# A minibinder against a group-specific protein from Planococcaceae

The target is a group-specific protein from Planococcaceae, possibly a single domain of it.

Target sequence: MGQLLQLNEAQLEGMIREELRQRLNHLEHRHTFWDLPELERQTCMSRSFILDQFFYDDRFKKIRFKIGAKWYMPAKETEEFLLTWLRERQER

Starting binder: SSFLSDAQLAQFIFSLIAFGIQLADYLESQGLDPEKNPTYQRLQQLIKELMSELIRRQGGAAAADDEDADVEDDEQRRRRLRRNQ

A model of the two together, with the target as the first chain:
Amino acid sequence: MGQLLQLNEAQLEGMIREELRQRLNHLEHRHTFWDLPELERQTCMSRSFILDQFFYDDRFKKIRFKIGAKWYMPAKETEEFLLTWLRERQER
Amino acid sequence: SSFLSDAQLAQFIFSLIAFGIQLADYLESQGLDPEKNPTYQRLQQLIKELMSELIRRQGGAAAADDEDADVEDDEQRRRRLRRNQ
Repeated sequence: MGQLLQLNEAQLEGMIREELRQRLNHLEHRHTFWDLPELERQTCMSRSFILDQFFYDDRFKKIRFKIGAKWYMPAKETEEFLLTWLRERQER
Repeated sequence: SSFLSDAQLAQFIFSLIAFGIQLADYLESQGLDPEKNPTYQRLQQLIKELMSELIRRQGGAAAADDEDADVEDDEQRRRRLRRNQ
């Protein structure tokens, strides 16, 4: 184990400010976690495109979770992953 | 815990996911497979249990009609790709 997770005051403050901003901007549809239909809606991508292009990316595997018969993912981390993933596609 | 609000539980789950990414990245940097690491396995299971609780609180028990039956998990996909070589 290299470095243990540490939350300093600046990191905690940043997490709180981002949470508040999200609440102010997207009250009803501010989803903490997305299911797969919500991922389709948020990205405007079809299910087949998602499955073919990034669903099995090792980075996305770390943030998607199968619960019962459905897949869920955290909205924030998924958006961050997709921004990185889209940049990589654009550079190629 | 049952004393956490939905928002507090969600925030705790986010923190655990962030820690899991850091742990997985560390293990990979050491040439290790996170999926075989007992600490990572336990963390992933805890996250799933807490997410399941949050979904239950919101009345979102999945009906059979809402299943992602058409989506392979990693093991199923790996098996199919081997058969199709």

All structures and binding effects described here are predicted by computation, and none has been measured in a laboratory.

## The binder's first helix and acidic loop

The first mutant combines Ile13Tyr, Ala62Phe and Glu72Ile. The binder's Ile13 rests against the target's Phe33, its Ala62 lies in a loop with no lasting contact, and the backbone of its Glu72 hydrogen-bonds to the target's Tyr56. The mutant comes out far behind the starting binder in the prediction. The model cannot place it reliably, and no single edit can be blamed. The starting binder remains the working design, the one against which each mutant is compared.

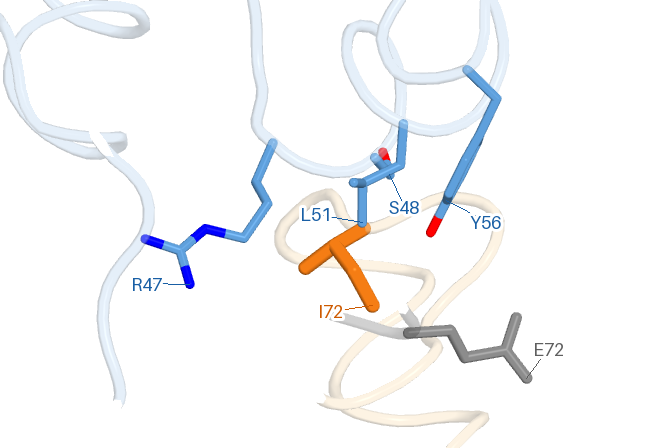
Glu72Ile, overlaid on the earlier pose near the target's Arg47, Ser48, Leu51 and Tyr56, with the old side chain gray, the new one orange and target residues blue. Each close-up shows one of several predicted models, with close polar atoms joined by dashes; the description keeps to bonds found in a majority of the models.

Ala10Leu enlarges a residue of the binder's first helix that only grazes the target's Thr32 and Phe33. By the model, this mutant is much less likely to bind. No dependable pose emerges, so a lightly touching alanine need not signal room for more hydrophobic surface.

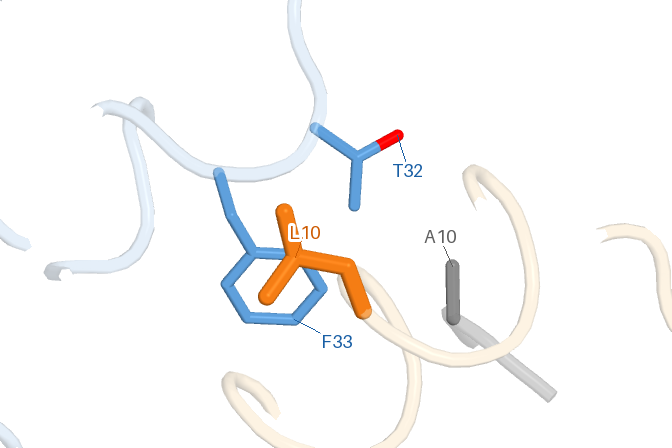
Ala10Leu, overlaid on the earlier pose beside the target's Thr32 and Phe33.

Ala10Phe puts an aromatic ring in place of the same lightly touching methyl group. It comes out behind in the prediction, again with an uncertain placement. Crowding may contribute to both results, but size alone cannot explain them, since the larger phenylalanine costs less than leucine.

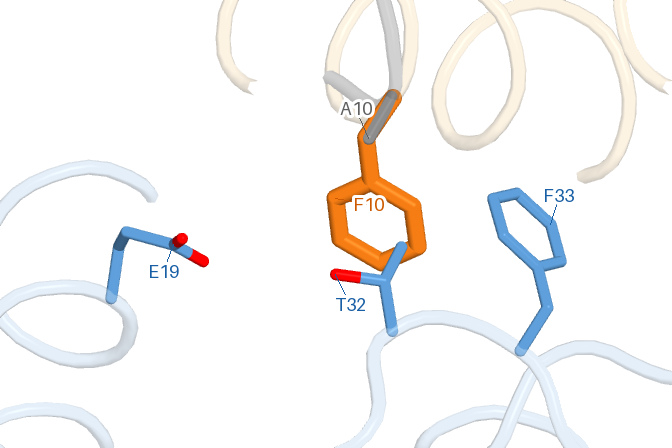
Ala10Phe, overlaid on the earlier pose with the target's Glu19, Thr32 and Phe33.

Asp68Asn alters a well-connected residue in the binder's acidic loop. The aspartate forms a salt bridge with the target's Arg47, hydrogen-bonds to the backbone of its Ala69 and Trp71, and nestles among its Leu36, Lys70 and Trp71. The prediction puts the mutant far behind, and the model settles on no clear pose. Asparagine has nearly the same shape but no charge, which suggests that the carboxylate, paired with Arg47, anchors the loop.

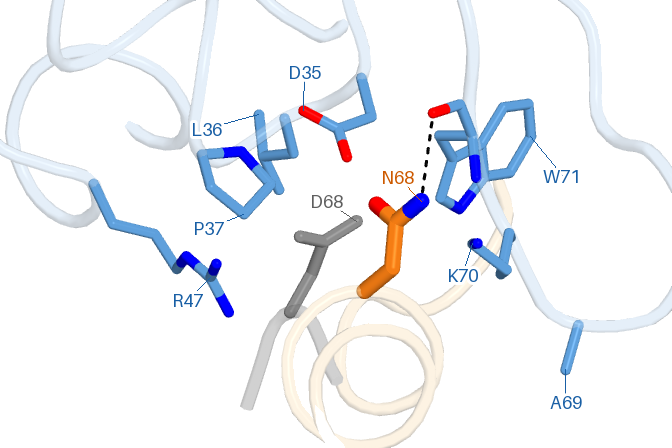
Asp68Asn among the target's Asp35, Leu36, Pro37, Arg47, Ala69, Lys70 and Trp71.

## Contacts with the target's Phe65, Tyr56 and Ile67

In the binder's second helix, Ile47Met replaces a branched side chain that leans on the target's Phe65. The mutant is less likely to bind, by the model, and its position on the target is unresolved. Both residues are hydrophobic, so the compact, stiffer shape of isoleucine may be what suits this spot.

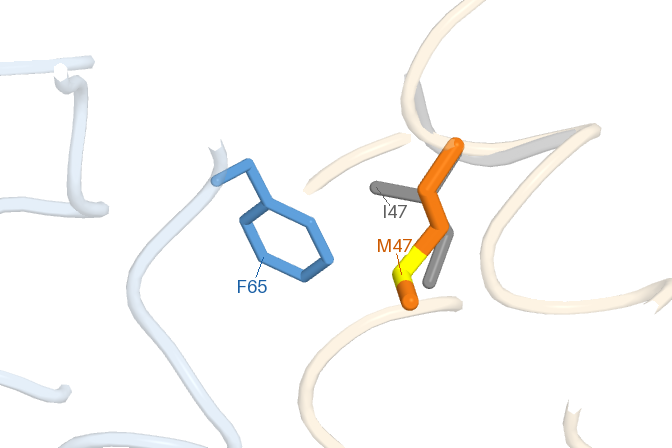
Ile47Met, overlaid on the earlier pose next to the target's Phe65.

Glu72Met changes, on its own, the binder loop residue whose backbone bonds to the target's Tyr56. It comes out behind in the prediction, with no trustworthy pose. A backbone bond could in principle survive the swap, so that contact does not explain the loss. Methionine and the earlier isoleucine both remove a negative charge, which may help hold this loop against a target surface rich in lysine and arginine.

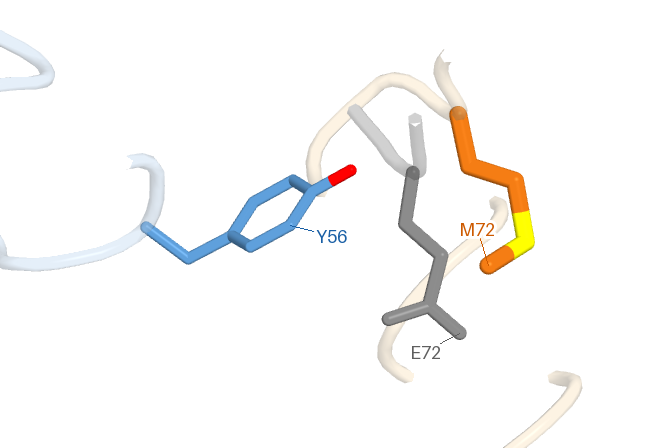
Glu72Met beside the target's Tyr56.

The next mutant carries Lys48Val, Ile55Thr and Asp66Asn. The binder's Lys48 lies against the target's Phe65, its Ile55 against the target's Ile67 and Tyr72, and its Asp66 against the target's Lys70. The prediction is about level, and the working design stays. Val48 reaches the target's Ile67 as well as Phe65, while Thr55 and Asn66 only brush their former partners. Elsewhere, the binder's Phe14 gains the target's His31, and its Gln44 loses Phe65. These gains and losses may cancel.

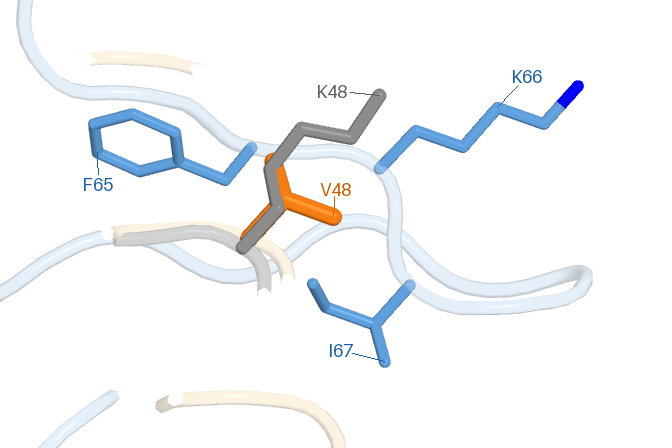
Lys48Val with the target's Phe65, Lys66 and Ile67, the old binder overlaid on the new pose.

Ser52Asp adds a charge to the binder's second helix, where serine makes only glancing contact with the target's Ile67. By the model, the mutant is much less likely to bind, and it cannot be positioned with confidence. A plausible reason is that a carboxylate beside a hydrophobic side chain gives up water without gaining a partner.

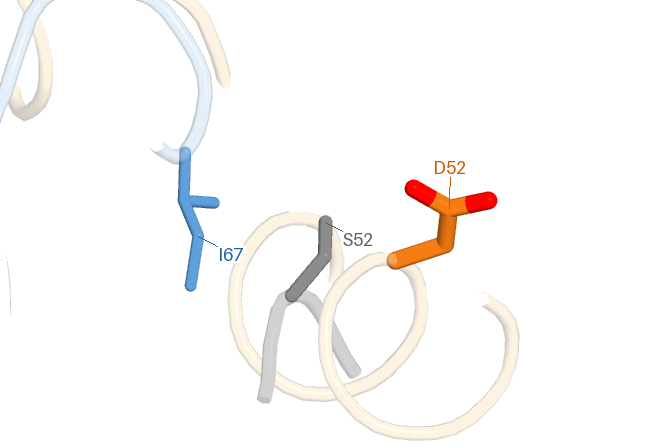
Ser52Asp, overlaid on the earlier pose near the target's Ile67.

## Around the target's Lys61, Lys62 and Arg64

Glu28Arg reverses the charge of a first-helix residue that forms a salt bridge with the target's Lys62. This mutant comes out far behind in the prediction. Its pose is indeterminate, but trading an attractive pair for two neighboring positive charges is a likely cause.

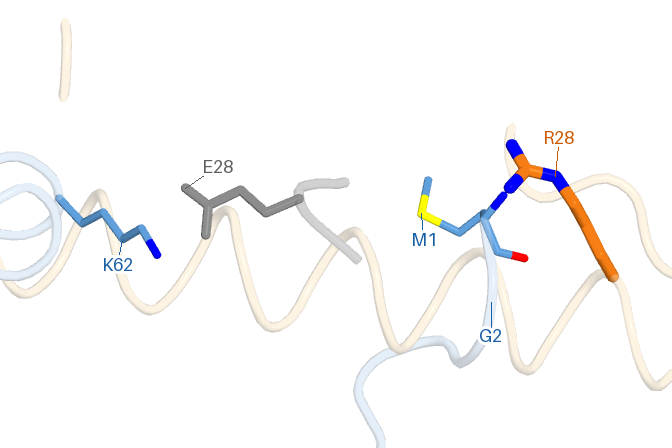
Glu28Arg, overlaid on the earlier pose with the target's Met1, Gly2 and Lys62.

Tyr26Arg, Val71Met and Asp74Glu arrive together. The binder's Tyr26 has no regular partner on the target, and its Val71 sits against the target's Leu51, Phe55 and Trp71. Its Asp74, in the third helix, touches the target's Lys61 and forms a salt bridge with Arg64. The mutant is about as likely to bind as the working design, by the model, and is not kept. Arg26 stays out of the interface. Met71 keeps the target's Leu51 and Phe55 and exchanges Trp71 for Leu36 and Arg47, while Glu74 loses the bridge and merely skims the target's Tyr56. Either these changes offset each other or each matters little.

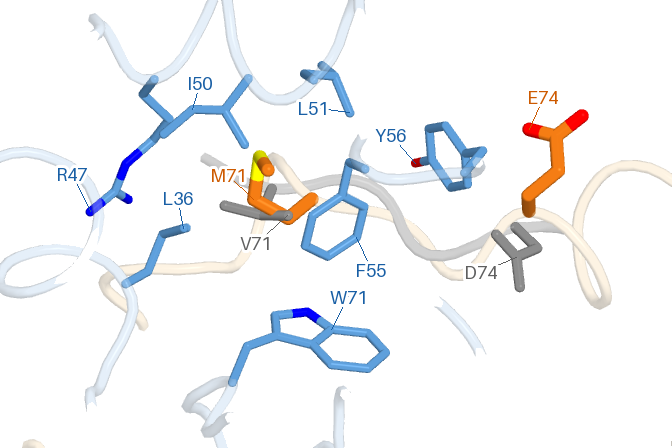
Val71Met and Asp74Glu with the target's Leu36, Arg47, Ile50, Leu51, Phe55, Tyr56 and Trp71.

Gln44Arg lengthens a second-helix side chain that rests on the target's Phe65, and gives it a positive charge. The mutant comes out far ahead in the prediction and becomes the working design. Arg44 keeps the Phe65 contact and adds hydrogen bonds to the backbone of the target's Lys61, Lys62 and Arg64. Its long stem can lie along the ring while its guanidinium group donates to backbone carbonyls. That fit probably explains why a positive residue is favored even on this basic stretch.

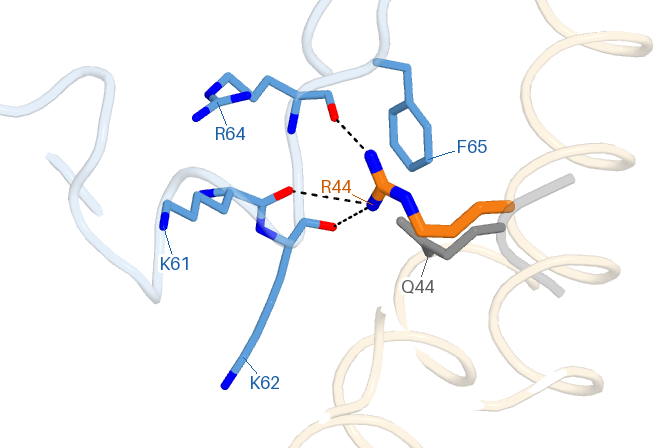
Gln44Arg with the target's Lys61, Lys62, Arg64 and Phe65.

Asp74Ser removes the binder carboxylate that touches the target's Lys61 and pairs with its Arg64. The prediction hardly moves, so Asp74 is retained. Ser74 has only a faint contact with the target's Tyr56, and the nearby binder residues adjust: the backbones of Glu67 and Val71 bond to the target's Arg47 and Trp71 respectively, and Glu75 takes over from Arg77 against Tyr56. As with glutamate at position 74, the salt bridge seems dispensable, perhaps because other contacts compensate.

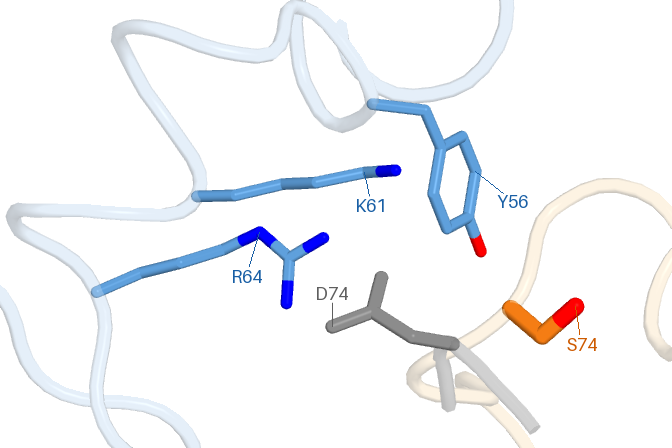
Asp74Ser near the target's Tyr56, Lys61 and Arg64.

Another mutant joins Ala18Ser, Glu35Asp and Lys48Gln. The binder's Ala18 has no consistent target contact, its loop residue Glu35 just reaches the target's Lys61, and its Lys48 now lies across the target's Phe65 and Ile67. By the model, the mutant is more likely to bind, and all three edits enter the working design. Ser18 still has no partner, but Asp35 forms a salt bridge with Lys61. Gln48 preserves the packing and adds a hydrogen bond to the backbone of the target's Lys66. Either new polar contact could account for the gain, and neither is tested alone.

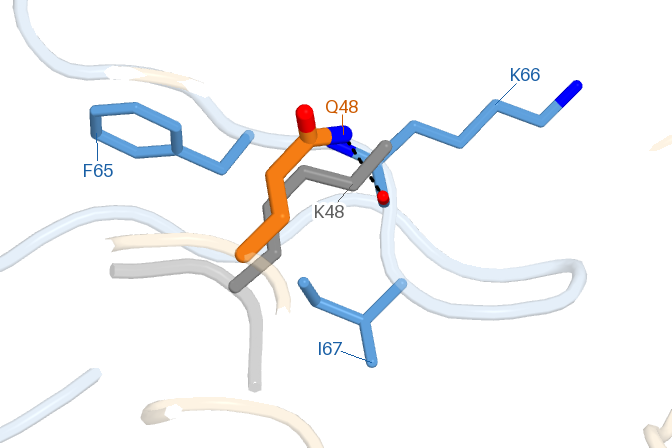
Lys48Gln against the target's Phe65, Lys66 and Ile67.

## The patch at the target's Thr32 and Phe33

Phe14Leu trims a first-helix residue that contacts the target's Thr32, Phe33 and Pro74. It comes out ahead in the prediction and is carried forward. Leu14 keeps Thr32 and Phe33 but no longer reaches Pro74. The contacts alone do not explain the gain, though a smaller hydrophobic group may let the helix seat more comfortably.

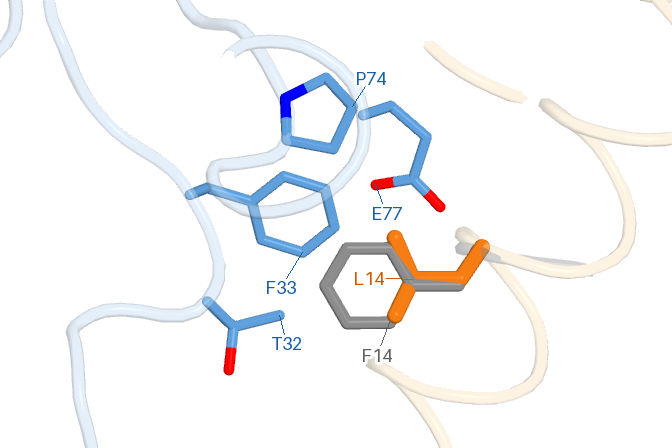
Phe14Leu with the target's Thr32, Phe33, Pro74 and Glu77.

Ala10Ser, Arg44Met and Ser52Ala are then made together. The binder's Ala10 lightly meets the target's Thr32 and Phe33, as its Ser52 does the target's Ile67. Its Arg44 rests on the target's Phe65 and bonds to the backbone of Lys61 and Arg64. The prediction places the mutant behind the working design, which stands. Ser10 and Ala52 keep the same faint contacts. Met44 still covers Phe65 but makes no hydrogen bonds, and the binder's Gln48 slips off that ring. Given the earlier gain from arginine alone, the lost backbone bonds are the likeliest cause, although the other edits may contribute.

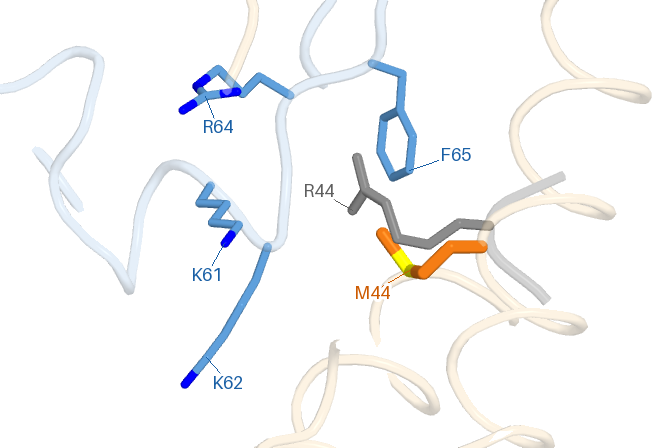
Arg44Met with the target's Lys61, Lys62, Arg64 and Phe65.

A further mutant combines Ala10Glu, Ile13Phe and Val71Ile. The binder's Ala10 grazes the target's Thr32 and Phe33, its Ile13 sits on Phe33, and its Val71 lies against the target's Leu51, Phe55 and Trp71. This mutant is less likely to bind, by the model, and is set aside. Glu10 touches and hydrogen-bonds to Thr32, Phe13 shifts to the target's Thr32 and Pro74, and Ile71 trades Trp71 for the target's Arg47. The binder's Leu14 also leaves Phe33. In return, its Ile55 gains Phe33, its Ile17 gains the target's Glu77, and its Arg44 bonds to the backbone of the target's Lys62. Disturbed packing around the target's aromatic rings may outweigh these additions, but the edits cannot be separated.

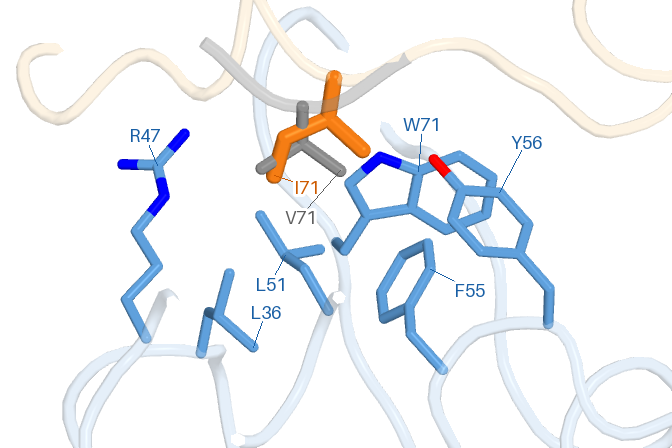
Val71Ile among the target's Leu36, Arg47, Leu51, Phe55, Tyr56 and Trp71.

## The interface as a whole

The best design overall carries Phe14Leu, Ala18Ser, Glu35Asp, Gln44Arg and Lys48Gln. It comes out far ahead of the starting binder in the prediction, and the model is confident of its interface.

Final binder: SSFLSDAQLAQFILSLISFGIQLADYLESQGLDPDKNPTYQRLRQLIQELMSELIRRQGGAAAADDEDADVEDDEQRRRRLRRNQ

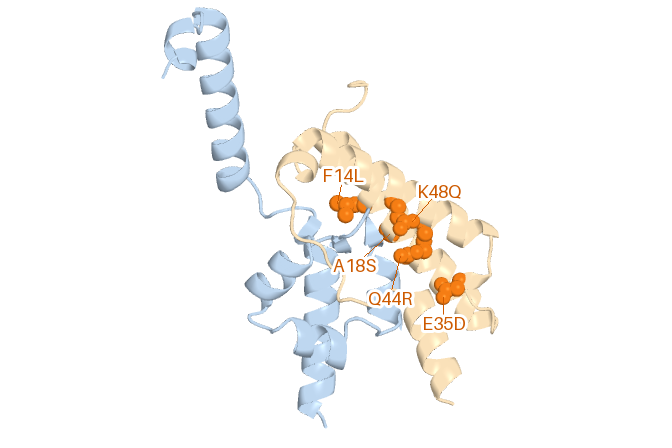
The final complex, with the target pale blue, the binder pale orange and the side chains that differ from the start as orange spheres.

The predictions favor aliphatic side chains over the target's Phe33, Phe65, Ile67 and Tyr72, supplied by the binder's Ile13, Leu14, Ile17, Ile47, Met51, Leu54 and Ile55. Where tested singly, leucine is preferred to phenylalanine at 14, and isoleucine to methionine at 47. In the binder's loop, Val71 covers a separate patch formed by the target's Leu51, Phe55 and Trp71.

Beside the hydrophobic contacts, the predictions favor side chains that reach the target's backbone, above all arginine at binder position 44 and, less certainly, glutamine at 48. They also favor acids facing the target's basic residues: Asp68 for Arg47, Glu28 for Lys62 and possibly Asp35 for Lys61. Glu72 is worth keeping, whereas the bridge made by Asp74 appears optional.

The changes to avoid, by the model, are a bulky hydrophobic residue at binder position 10, an acid at 52, a positive charge at 28, loss of the carboxylate at 68 and a hydrophobic replacement at 72.